Nanobody design against an IS402-like domain protein from Lysobacter enzymogenes

The starting design is a 120-residue nanobody (VHH) that rests its CDR3 loop and one framework face on a mostly helical patch of its target, the insertion element IS402-like domain-containing protein from Lysobacter enzymogenes. All structures and binding effects described here are predicted by computation, and none is an experimental result.

Target sequence, possibly one domain of the protein: MVRGFSTARRLRAAKRSIEMHSPIPMHGPLEKPGEARAAARTAADDEAGFVRLSEHEWAQFVEVARTLIQLRPAEEDNTRRFVEAVLTVMSGRRFWAQLPSERFGKWYLHHHRNLRWLERGVWLALAQRGAFGSERSRQMIGFVERQRASLQRQRARRRARLLSKDG

Starting nanobody: QVKLQQSGGGLVQPGGSLRLSCAASESTSSLSDFGWYRQAPGNQRELVATILADGERSYADSVKGRFTISRDNAKNTVYLQMNNLEPGDTAVYYCNLLRQVSRGDFPAYWGQGTQVTVSS

The two are predicted to dock like this:
């Protein structure tokens, strides 16, 4: 099932002012080819080891996103690549560093943008307002929570080291 | 800083009903959406229902027809009416306020959580 909260509407202008600092912890090298993919695979989206949005799914995303973020026509192709990159990592099919550059370009740009969207609550807003089908919304909400917990742990460790002169 | 105060949980038998409430400490603007989430032990938090500022409502498939979200803007309060409860509805329920402060900036506020237990 790829639909759920798709009927949510949003009318809000959103300032695209995403500032971020802390990187999301990267997984090390993929454990083994296929293991991460098997854990997150869905029958509907399982092609070529990455998520590809249909035109309908992309239109659904854009309808919501235009009320929340700056989405200029010149940026739509790159934003689509970015969203598909995040969904691919979220599904467990690939680590960030293993996103194929032929398909996605420089993976670290997507990683940094994901950190900004996480810090600014953009993913949660998109999920709540029906930018995705119901299953992807559920997965995105869980992904947001895991990443935020990891960032909070990293910030706590960094703060403890700074308060300790020899830390 | 908005505070969300929840009430209304408890223990009920299967088929029973509960109404959860979530009161915001400040007037909610037309740019604010409410959601109800739940988290069972060992699981990730999941979205159950939303009500947008324009009144549009949405529900997870698992609760459609049994749960109803509503809001009273005069009281800055959102409600979740839960009917025909099942053991699978057992979880801690959290209300969420998603506030748009600018394009691309959406601070989320969370209630303290309330336990709902459906058991014979």
């Amino acid at each position: 099932m790829v639909r759920g909260f798709s009927t949510a509407r949003r009318l809000r202008a959103a300032k695209r002012s995403i500032e971020m600092h802390s990187p999301i912890p990267m997984h090390g090298p993929l454990e083994k080819p296929g293991e991460a993919r098997a854990a997150a695979r869905t029958a509907a989206d399982d092609e070529a080891g990455f998520v590809r949005l249909s035109e309908h799914e992309w239109a659904q995303f854009v309808e919501v996103a235009r009320t929340l973020i700056q989405l200029r026509p010149a940026e739509e192709d790159n934003t689509r690549r970015f969203v598909e990159a995040v969904l691919t990592v979220m599904s467990g099919r690939r680590f960030w560093a293993q996103l194929p550059s032929e398909r996605f370009g420089k993976w670290y740009l997507h990683h940094h943008r994901n950190l900004r969207w996480l810090e600014r609550g953009v993913w949660l807003a998109l999920a709540q307002r029906g930018a995705f089908g119901s299953e992807r919304s559920r997965q995105m909400i869980g992904f947001v929570e895991r990443q935020r917990a990891s960032l909070q742990r990293q910030r706590a460790r960094r703060r403890a080291r700074l308060l300790s002169k020899d830390g | 800083q908005v505070k969300l105060q929840q009430s209304g949980g408890g223990l009920v038998q299967p088929g029973g009903s509960l109404r959860l409430s979530c009161a915001a400490s400040e007037s909610t603007s037309s740019l604010s959406d409410f959601g109800w989430y739940r988290q069972a032990p060992g699981n990730q938090r999941e979205l159950v229902a939303t009500i947008l500022a324009d009144g549009e409502r949405s529900y997870a498939d698992s609760v459609k027809g049994r749960f109803t979200i509503s809001r009273d803007n005069a009281k800055n309060t959102v409600y979740l009416q839960m009917n025909n409860l099942e053991p699978g509805d057992t979880a801690v329920y959290y209300c969420n306020l998603l506030r748009q402060v600018s394009r691309g900036d959406f601070p989320a506020y969370w209630g303290q959580g309330t336990q709902v237990t459906v058991s014979s």

Numbering is sequential along each chain, not by an antibody scheme. In CDR3, Phe106 lies against the target's Leu68, Gly121, Val122 and Ala125 and makes a main-chain hydrogen bond with Arg120. Gly104 bonds likewise with target Leu68, Arg103 rests on target Ile69 and Gln70, and Leu98 covers target Leu124, Ala125 and Gln128.

Outside CDR3, the nanobody's Asp33 forms a salt bridge with target Arg129, which Leu52 also touches. Its Tyr37, Leu47 and Thr50 gather around target Gln128, the first two also reaching Ile141, and its Gln44 hydrogen-bonds to target Arg146. Each step applies swaps to the working design, the best nanobody so far, and is compared with it.

With E56R/S58L/F106D, predicted affinity decreases sharply, and no reliable pose emerges. Glu56 and Ser58 in CDR2 have no lasting hold on the target, whereas Phe106 fills a largely nonpolar site. A short, charged aspartate probably suits that site poorly, though the swaps are not tested separately.

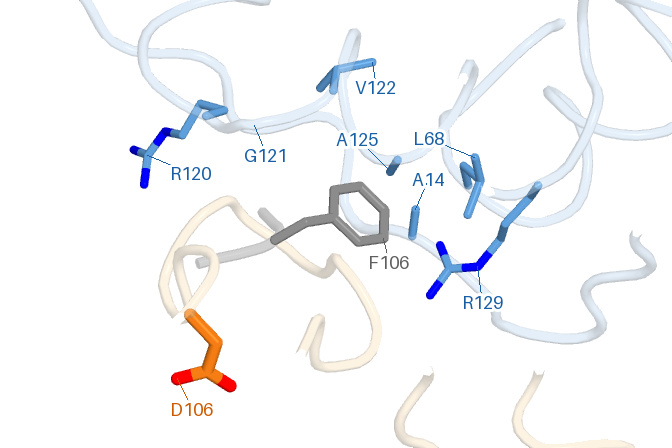
F106D overlaid on the earlier pose near target Leu68, Gly121, Val122 and Ala125, with the old side chain gray, the new one orange and target residues blue. Here and below, any dashes link polar atoms that lie close in one sampled model; the text counts only contacts that most of the models share.

Q100K/R103G leaves predicted affinity about level. Lys100 only brushes target Thr67 and Leu68, much as the glutamine brushed Thr67. Gly103 gives up the arginine's contacts with target Ile69 and Gln70, the pose moves, and Gly104 loses its bond to Leu68. These contacts appear dispensable in this variant, but the starting design stays.

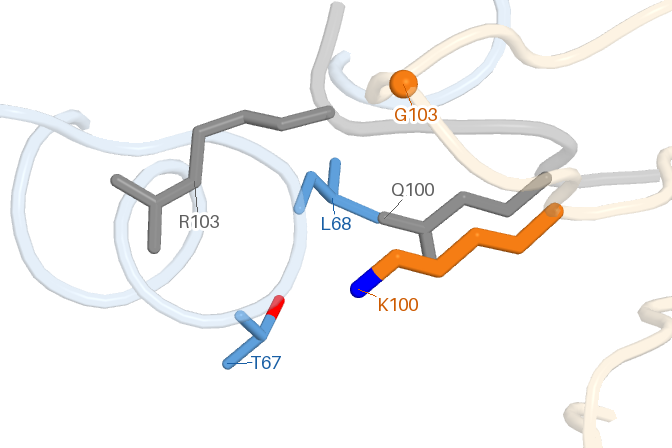
R103G and Q100K near target Thr67 and Leu68, with the old binder overlaid on the new pose.

D33P/S102N/F106M brings a large decrease in predicted affinity, with no dependable pose. Proline in CDR1 cannot form the salt bridge to target Arg129, and flexible methionine lacks the flat ring of Phe106. Either loss could matter, while Ser102 has no stable contact to lose.

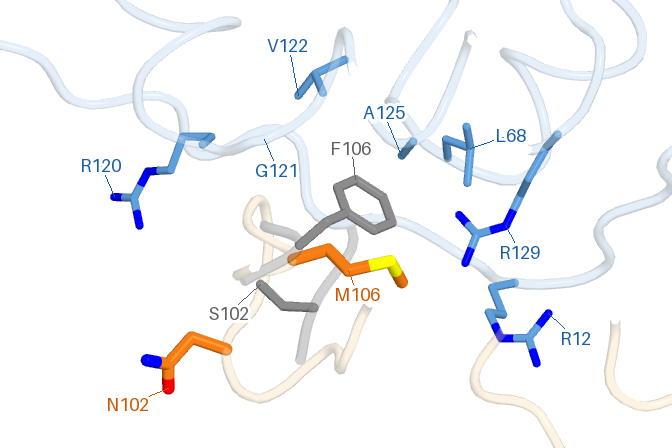
F106M and S102N overlaid on the earlier pose, with target Leu68, Arg120, Gly121, Val122 and Ala125.

Predicted affinity increases with F34L/D105L. In CDR3, Asp105 only grazes target Arg120, but Leu105 settles against it. The pose shifts, and the backbone of Gly104 gains a hydrogen bond to the same arginine. Arginine has a hydrocarbon stem beneath its charged tip, which may explain why leucine is a suitable partner. Position 34 in CDR1 has no steady contact either way but could act indirectly, so the credit belongs to the pair. Both swaps enter the working design.

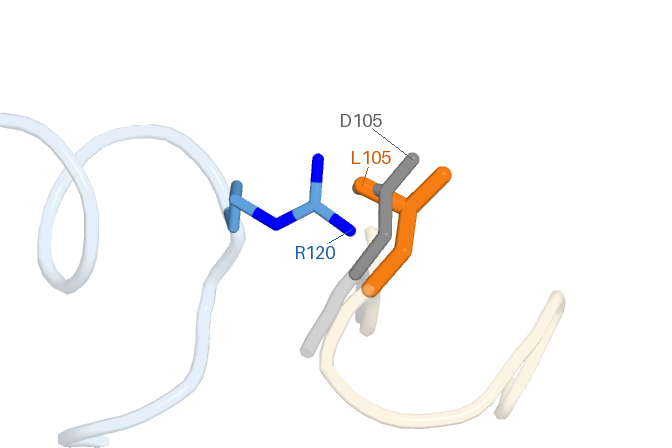
D105L beside target Arg120.

S29I/A108V decreases predicted affinity steeply and leaves the pose uncertain. Ser29 in CDR1 makes no consistent contact, and Ala108 in CDR3 only skims target Leu124. A branched valine might crowd that spot or disturb the loop, but such light contacts do not explain the size of the effect.

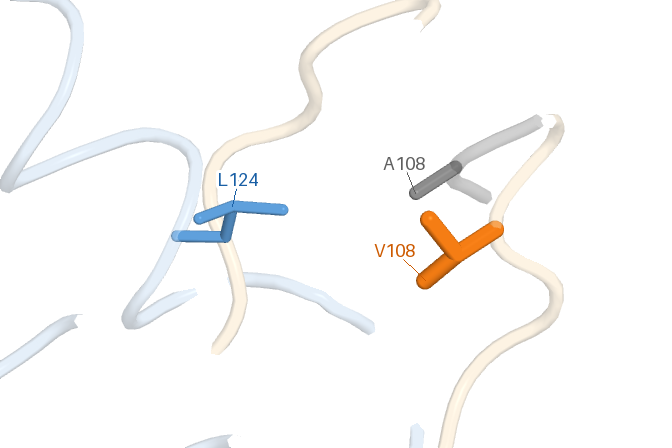
A108V overlaid on the earlier pose beside target Leu124.

For L105N/F106P, predicted affinity decreases heavily, and the nanobody cannot be placed with confidence. Polar asparagine replaces the leucine lying on target Arg120. Proline removes the aromatic ring at 106, restricts the backbone and has no amide hydrogen to donate, so it may also upset the main-chain bond with Arg120.

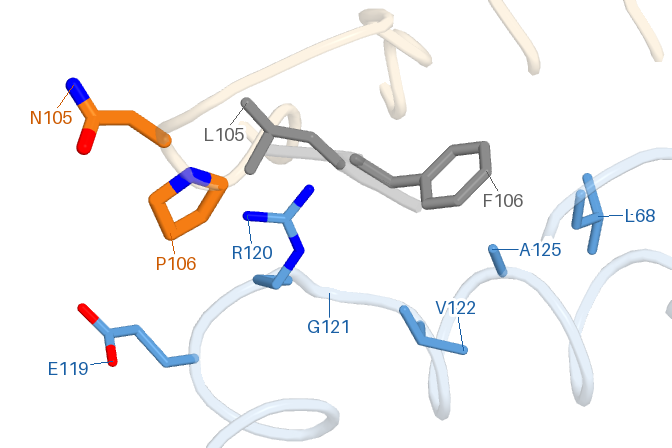
F106P and L105N overlaid on the earlier pose, with target Leu68, Arg120, Gly121, Val122 and Ala125.

N96V/R103F/P107E, all in CDR3, produces a large decrease in predicted affinity. In the working design, Arg103 hydrogen-bonds to the backbone of target Arg66 and Ile69. Phe103 lies against target Leu68, Ile69 and Gln70, but its ring cannot make those bonds. Positions 96 and 107 touch the target only lightly before and after, and Gln44 gains contact with target Gly142. The lost bonds may contribute, although the earlier tolerance of Gly103 argues against blaming them alone.

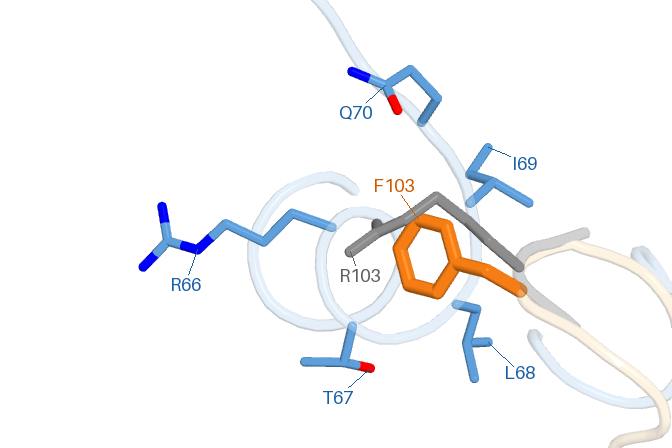
R103F with target Arg66, Thr67, Leu68, Ile69 and Gln70.

Under L98M/G104K, predicted affinity decreases greatly. Met98 keeps the leucine's contacts with target Leu124 and Ala125 and adds Gly121. Lys104, however, loses the glycine's bonds to target Leu68 and Arg120. Phe106 also parts from Leu68 and Gly121 and loses its main-chain bond with Arg120. New contacts from the nanobody's Tyr37, Thr50 and Gln100 apparently do not offset this unseating of the loop.

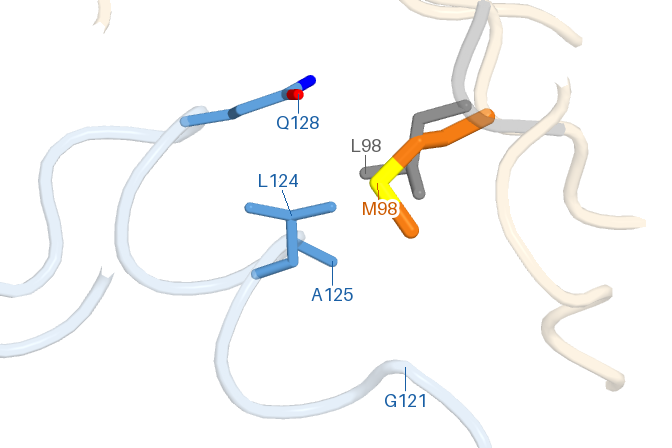
L98M with target Gly121, Leu124, Ala125 and Gln128.

L105D/F106D sends predicted affinity far down, and no credible pose is found. The starting design accommodates Asp105, so suspicion falls mainly on Asp106. Even on this arginine-rich target, negative charge seems a poor substitute for a ring against Leu68 and Val122.

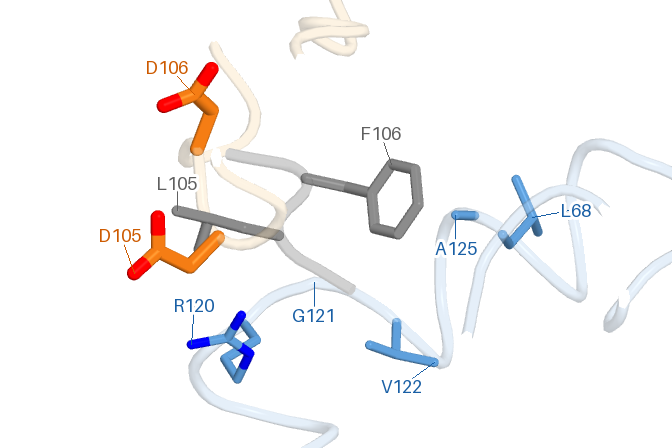
F106D and L105D overlaid on the earlier pose, with target Leu68, Arg120, Gly121, Val122 and Ala125.

Predicted affinity holds roughly steady with D33S/A53R/E56K. Ser33 trades the salt bridge with target Arg129 for a hydrogen bond to Gln128, and the nanobody's Thr50 and Leu98 also close onto that glutamine. In CDR2, Arg53 loses the alanine's faint touch on Arg129, and position 56 remains free of steady contacts. The gains at Gln128 may compensate for the salt bridge, but the swaps are not kept.

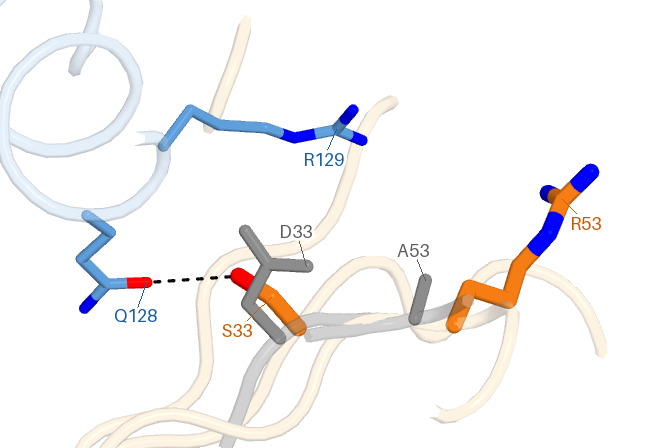
D33S and A53R near target Gln128 and Arg129.

S58N/R99L/P107Q increases predicted affinity. Position 58 in CDR2 and position 99 in CDR3 have no stable target contact before or after, and Gln107 drops the proline's slight touch on target Arg120. Contacts therefore do not account for the gain. Removing a positive charge near a basic target could help, as could a change in loop flexibility, but neither idea is tested alone. All three swaps join the working design.

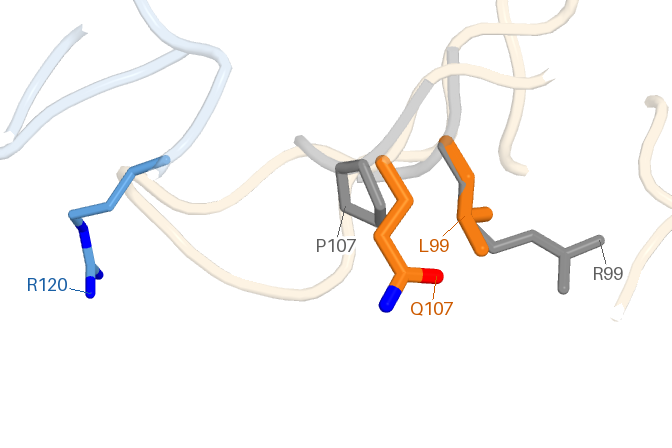
P107Q and R99L, with target Arg120.

D33Q/L105Y results in a steep decrease in predicted affinity. Gln33 touches and hydrogen-bonds to target Arg129 but lacks the charge for a salt bridge. Tyr105 still lies on target Arg120, yet Gly104 loses its bond to that residue. The bulkier ring may nudge the loop out of place. Since serine was tolerated at 33, the missing charge is unlikely to be the whole cause.

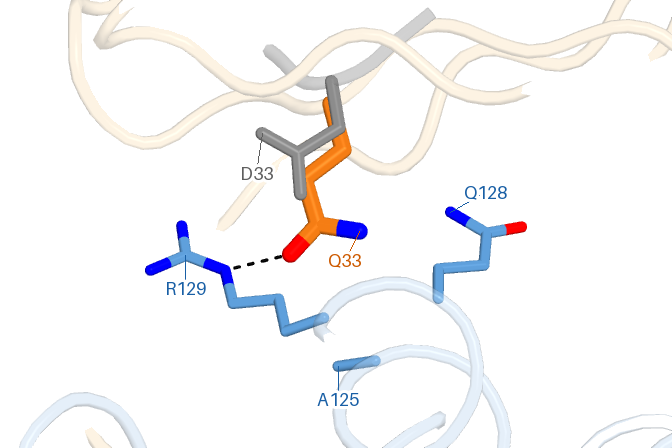
D33Q with target Ala125, Gln128 and Arg129.

After S29I/S102R, predicted affinity is essentially unchanged, and the working design stays. Neither position engages the target steadily with either side chain. Gly104 again loses its bond to target Arg120, so that bond alone seems not to be decisive. The tolerance of Ile29 here also points to Val108 as the likelier problem in S29I/A108V.

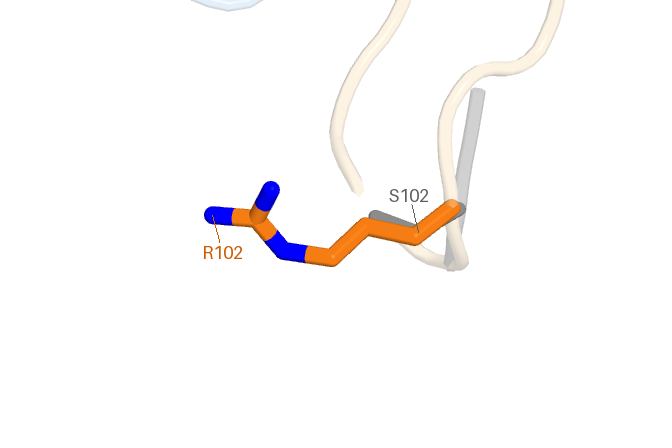
S102R, with no target residue near enough to be drawn.

Predicted affinity decreases drastically with L98Y/Q100N/F106L, which yields no trustworthy pose. Tyrosine may be too large for the space Leu98 occupies against target Leu124 and Ala125, while Gln100 has only glancing contacts to lose. Leu106 is hydrophobic but smaller than phenylalanine and not flat. Together with the methionine variant, this suggests that hydrophobicity may not be enough at 106.

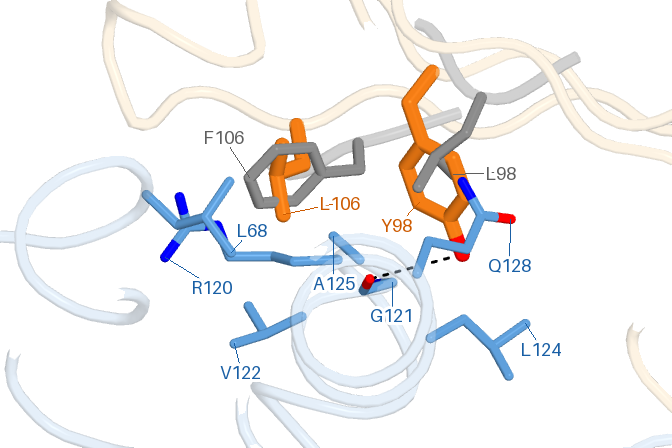
F106L and L98Y with target Leu68, Gly121, Val122, Leu124 and Ala125.

E56K/G104P causes a large decrease in predicted affinity. Pro104 touches target Ile69 but loses both of the glycine's bonds, to Leu68 and Arg120, and neighboring Arg103 slides from target Gln70 toward Leu68. Lys56 makes no steady contact and was tolerated earlier, so proline is the probable cause. Its rigid ring and missing amide hydrogen seem ill suited to a position that binds through its backbone.

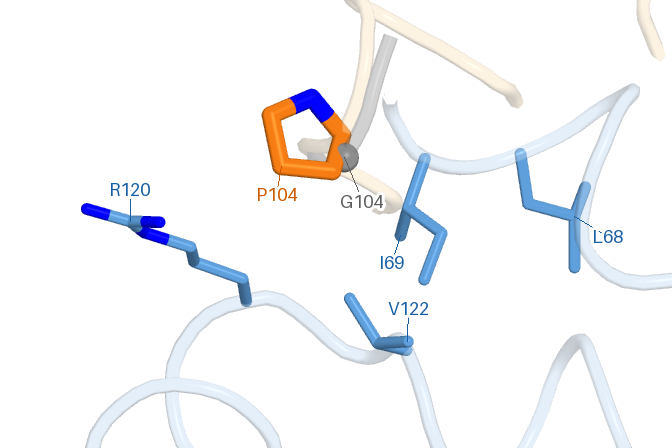
G104P with target Leu68, Ile69, Arg120 and Val122.

With G104R/L105H/F106Y, predicted affinity decreases. Tyr106 keeps most of the phenylalanine's contacts and adds a hydrogen bond to the backbone of target Leu68, while His105 stays on target Arg120. Arg104 exchanges the glycine's bonds for one to the backbone of target Ile69 and a salt bridge with Glu75, but comes close to the positive Arg113. The nanobody's Arg103 moves its bonds to target Gln70 and nears Arg72. Charge repulsion may outweigh the new bonds, while the retained ring may explain why the pose survives.

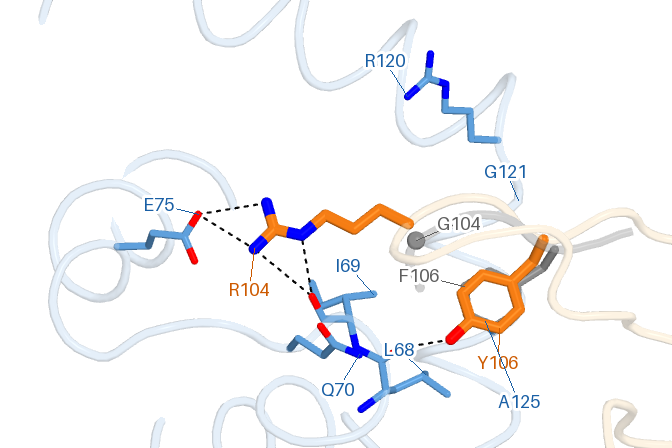
F106Y and G104R with target Leu68, Ile69, Glu75, Arg120, Gly121 and Ala125.

D33G/L105E decreases predicted affinity. Gly33 only grazes target Gln128 and Arg129, supplying neither the aspartate's salt bridge nor the hydrogen bond seen with serine. Glu105 lies against target Arg120 without forming a salt bridge, so its charge brings no evident benefit over leucine. Added contacts from Tyr37 to target Leu124 and from Leu98 to Gln128 appear insufficient to compensate.

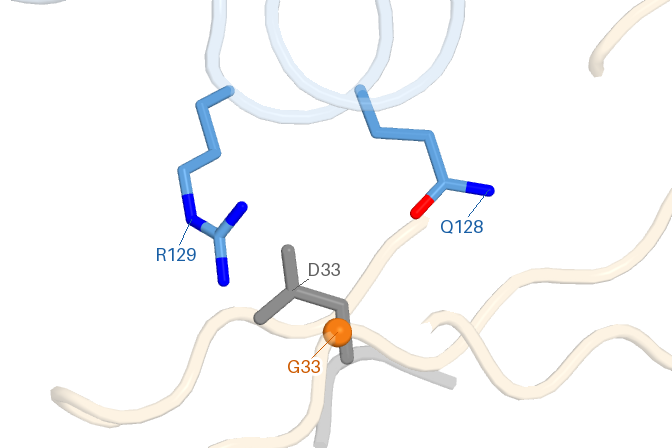
D33G near target Gln128 and Arg129.

The best design overall carries F34L/S58N/R99L/D105L/P107Q. Its predicted affinity is higher than that of the start, and its interface is modelled with confidence.

Final nanobody: QVKLQQSGGGLVQPGGSLRLSCAASESTSSLSDLGWYRQAPGNQRELVATILADGERNYADSVKGRFTISRDNAKNTVYLQMNNLEPGDTAVYYCNLLLQVSRGLFQAYWGQGTQVTVSS

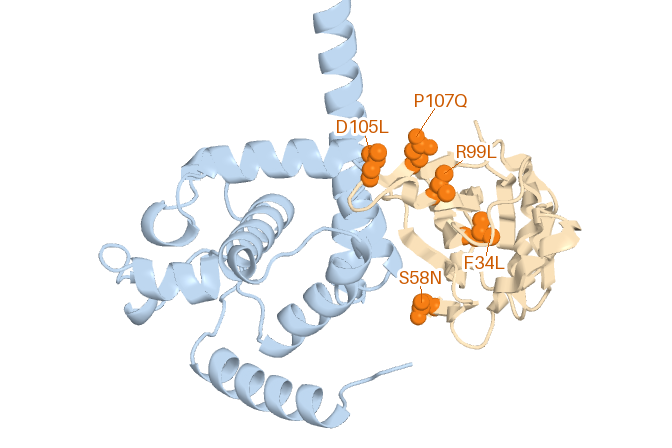
The whole final complex, with the target pale blue, the nanobody pale orange and side chains that differ from the start as orange spheres.

The predictions favor a binder that seats CDR3 between the target's Leu68 to Gln70 stretch and its Arg120 to Ala125 stretch. Position 106 is best served by phenylalanine, and every variant with a nonaromatic residue there lacks a reliable pose, though each carries other swaps too. Glycine at 104 allows backbone bonds to target Leu68 and Arg120. Leucine is preferred at 105 against Arg120 and at 98 against Leu124 and Ala125. Arginine at 103 bonds to the target backbone, but seems less critical.

Beyond CDR3, the predictions favor a short polar side chain at 33, either aspartate for target Arg129 or serine for Gln128. Tyr37, Leu47 and Leu52 cover target Gln128, Ile141 and Arg129 in the final design, but were never varied. They argue against proline or long basic side chains at 104, removing the ring at 106, and probably extra bulk at 108. New contacts that displace the CDR3 backbone bring no predicted gain in affinity.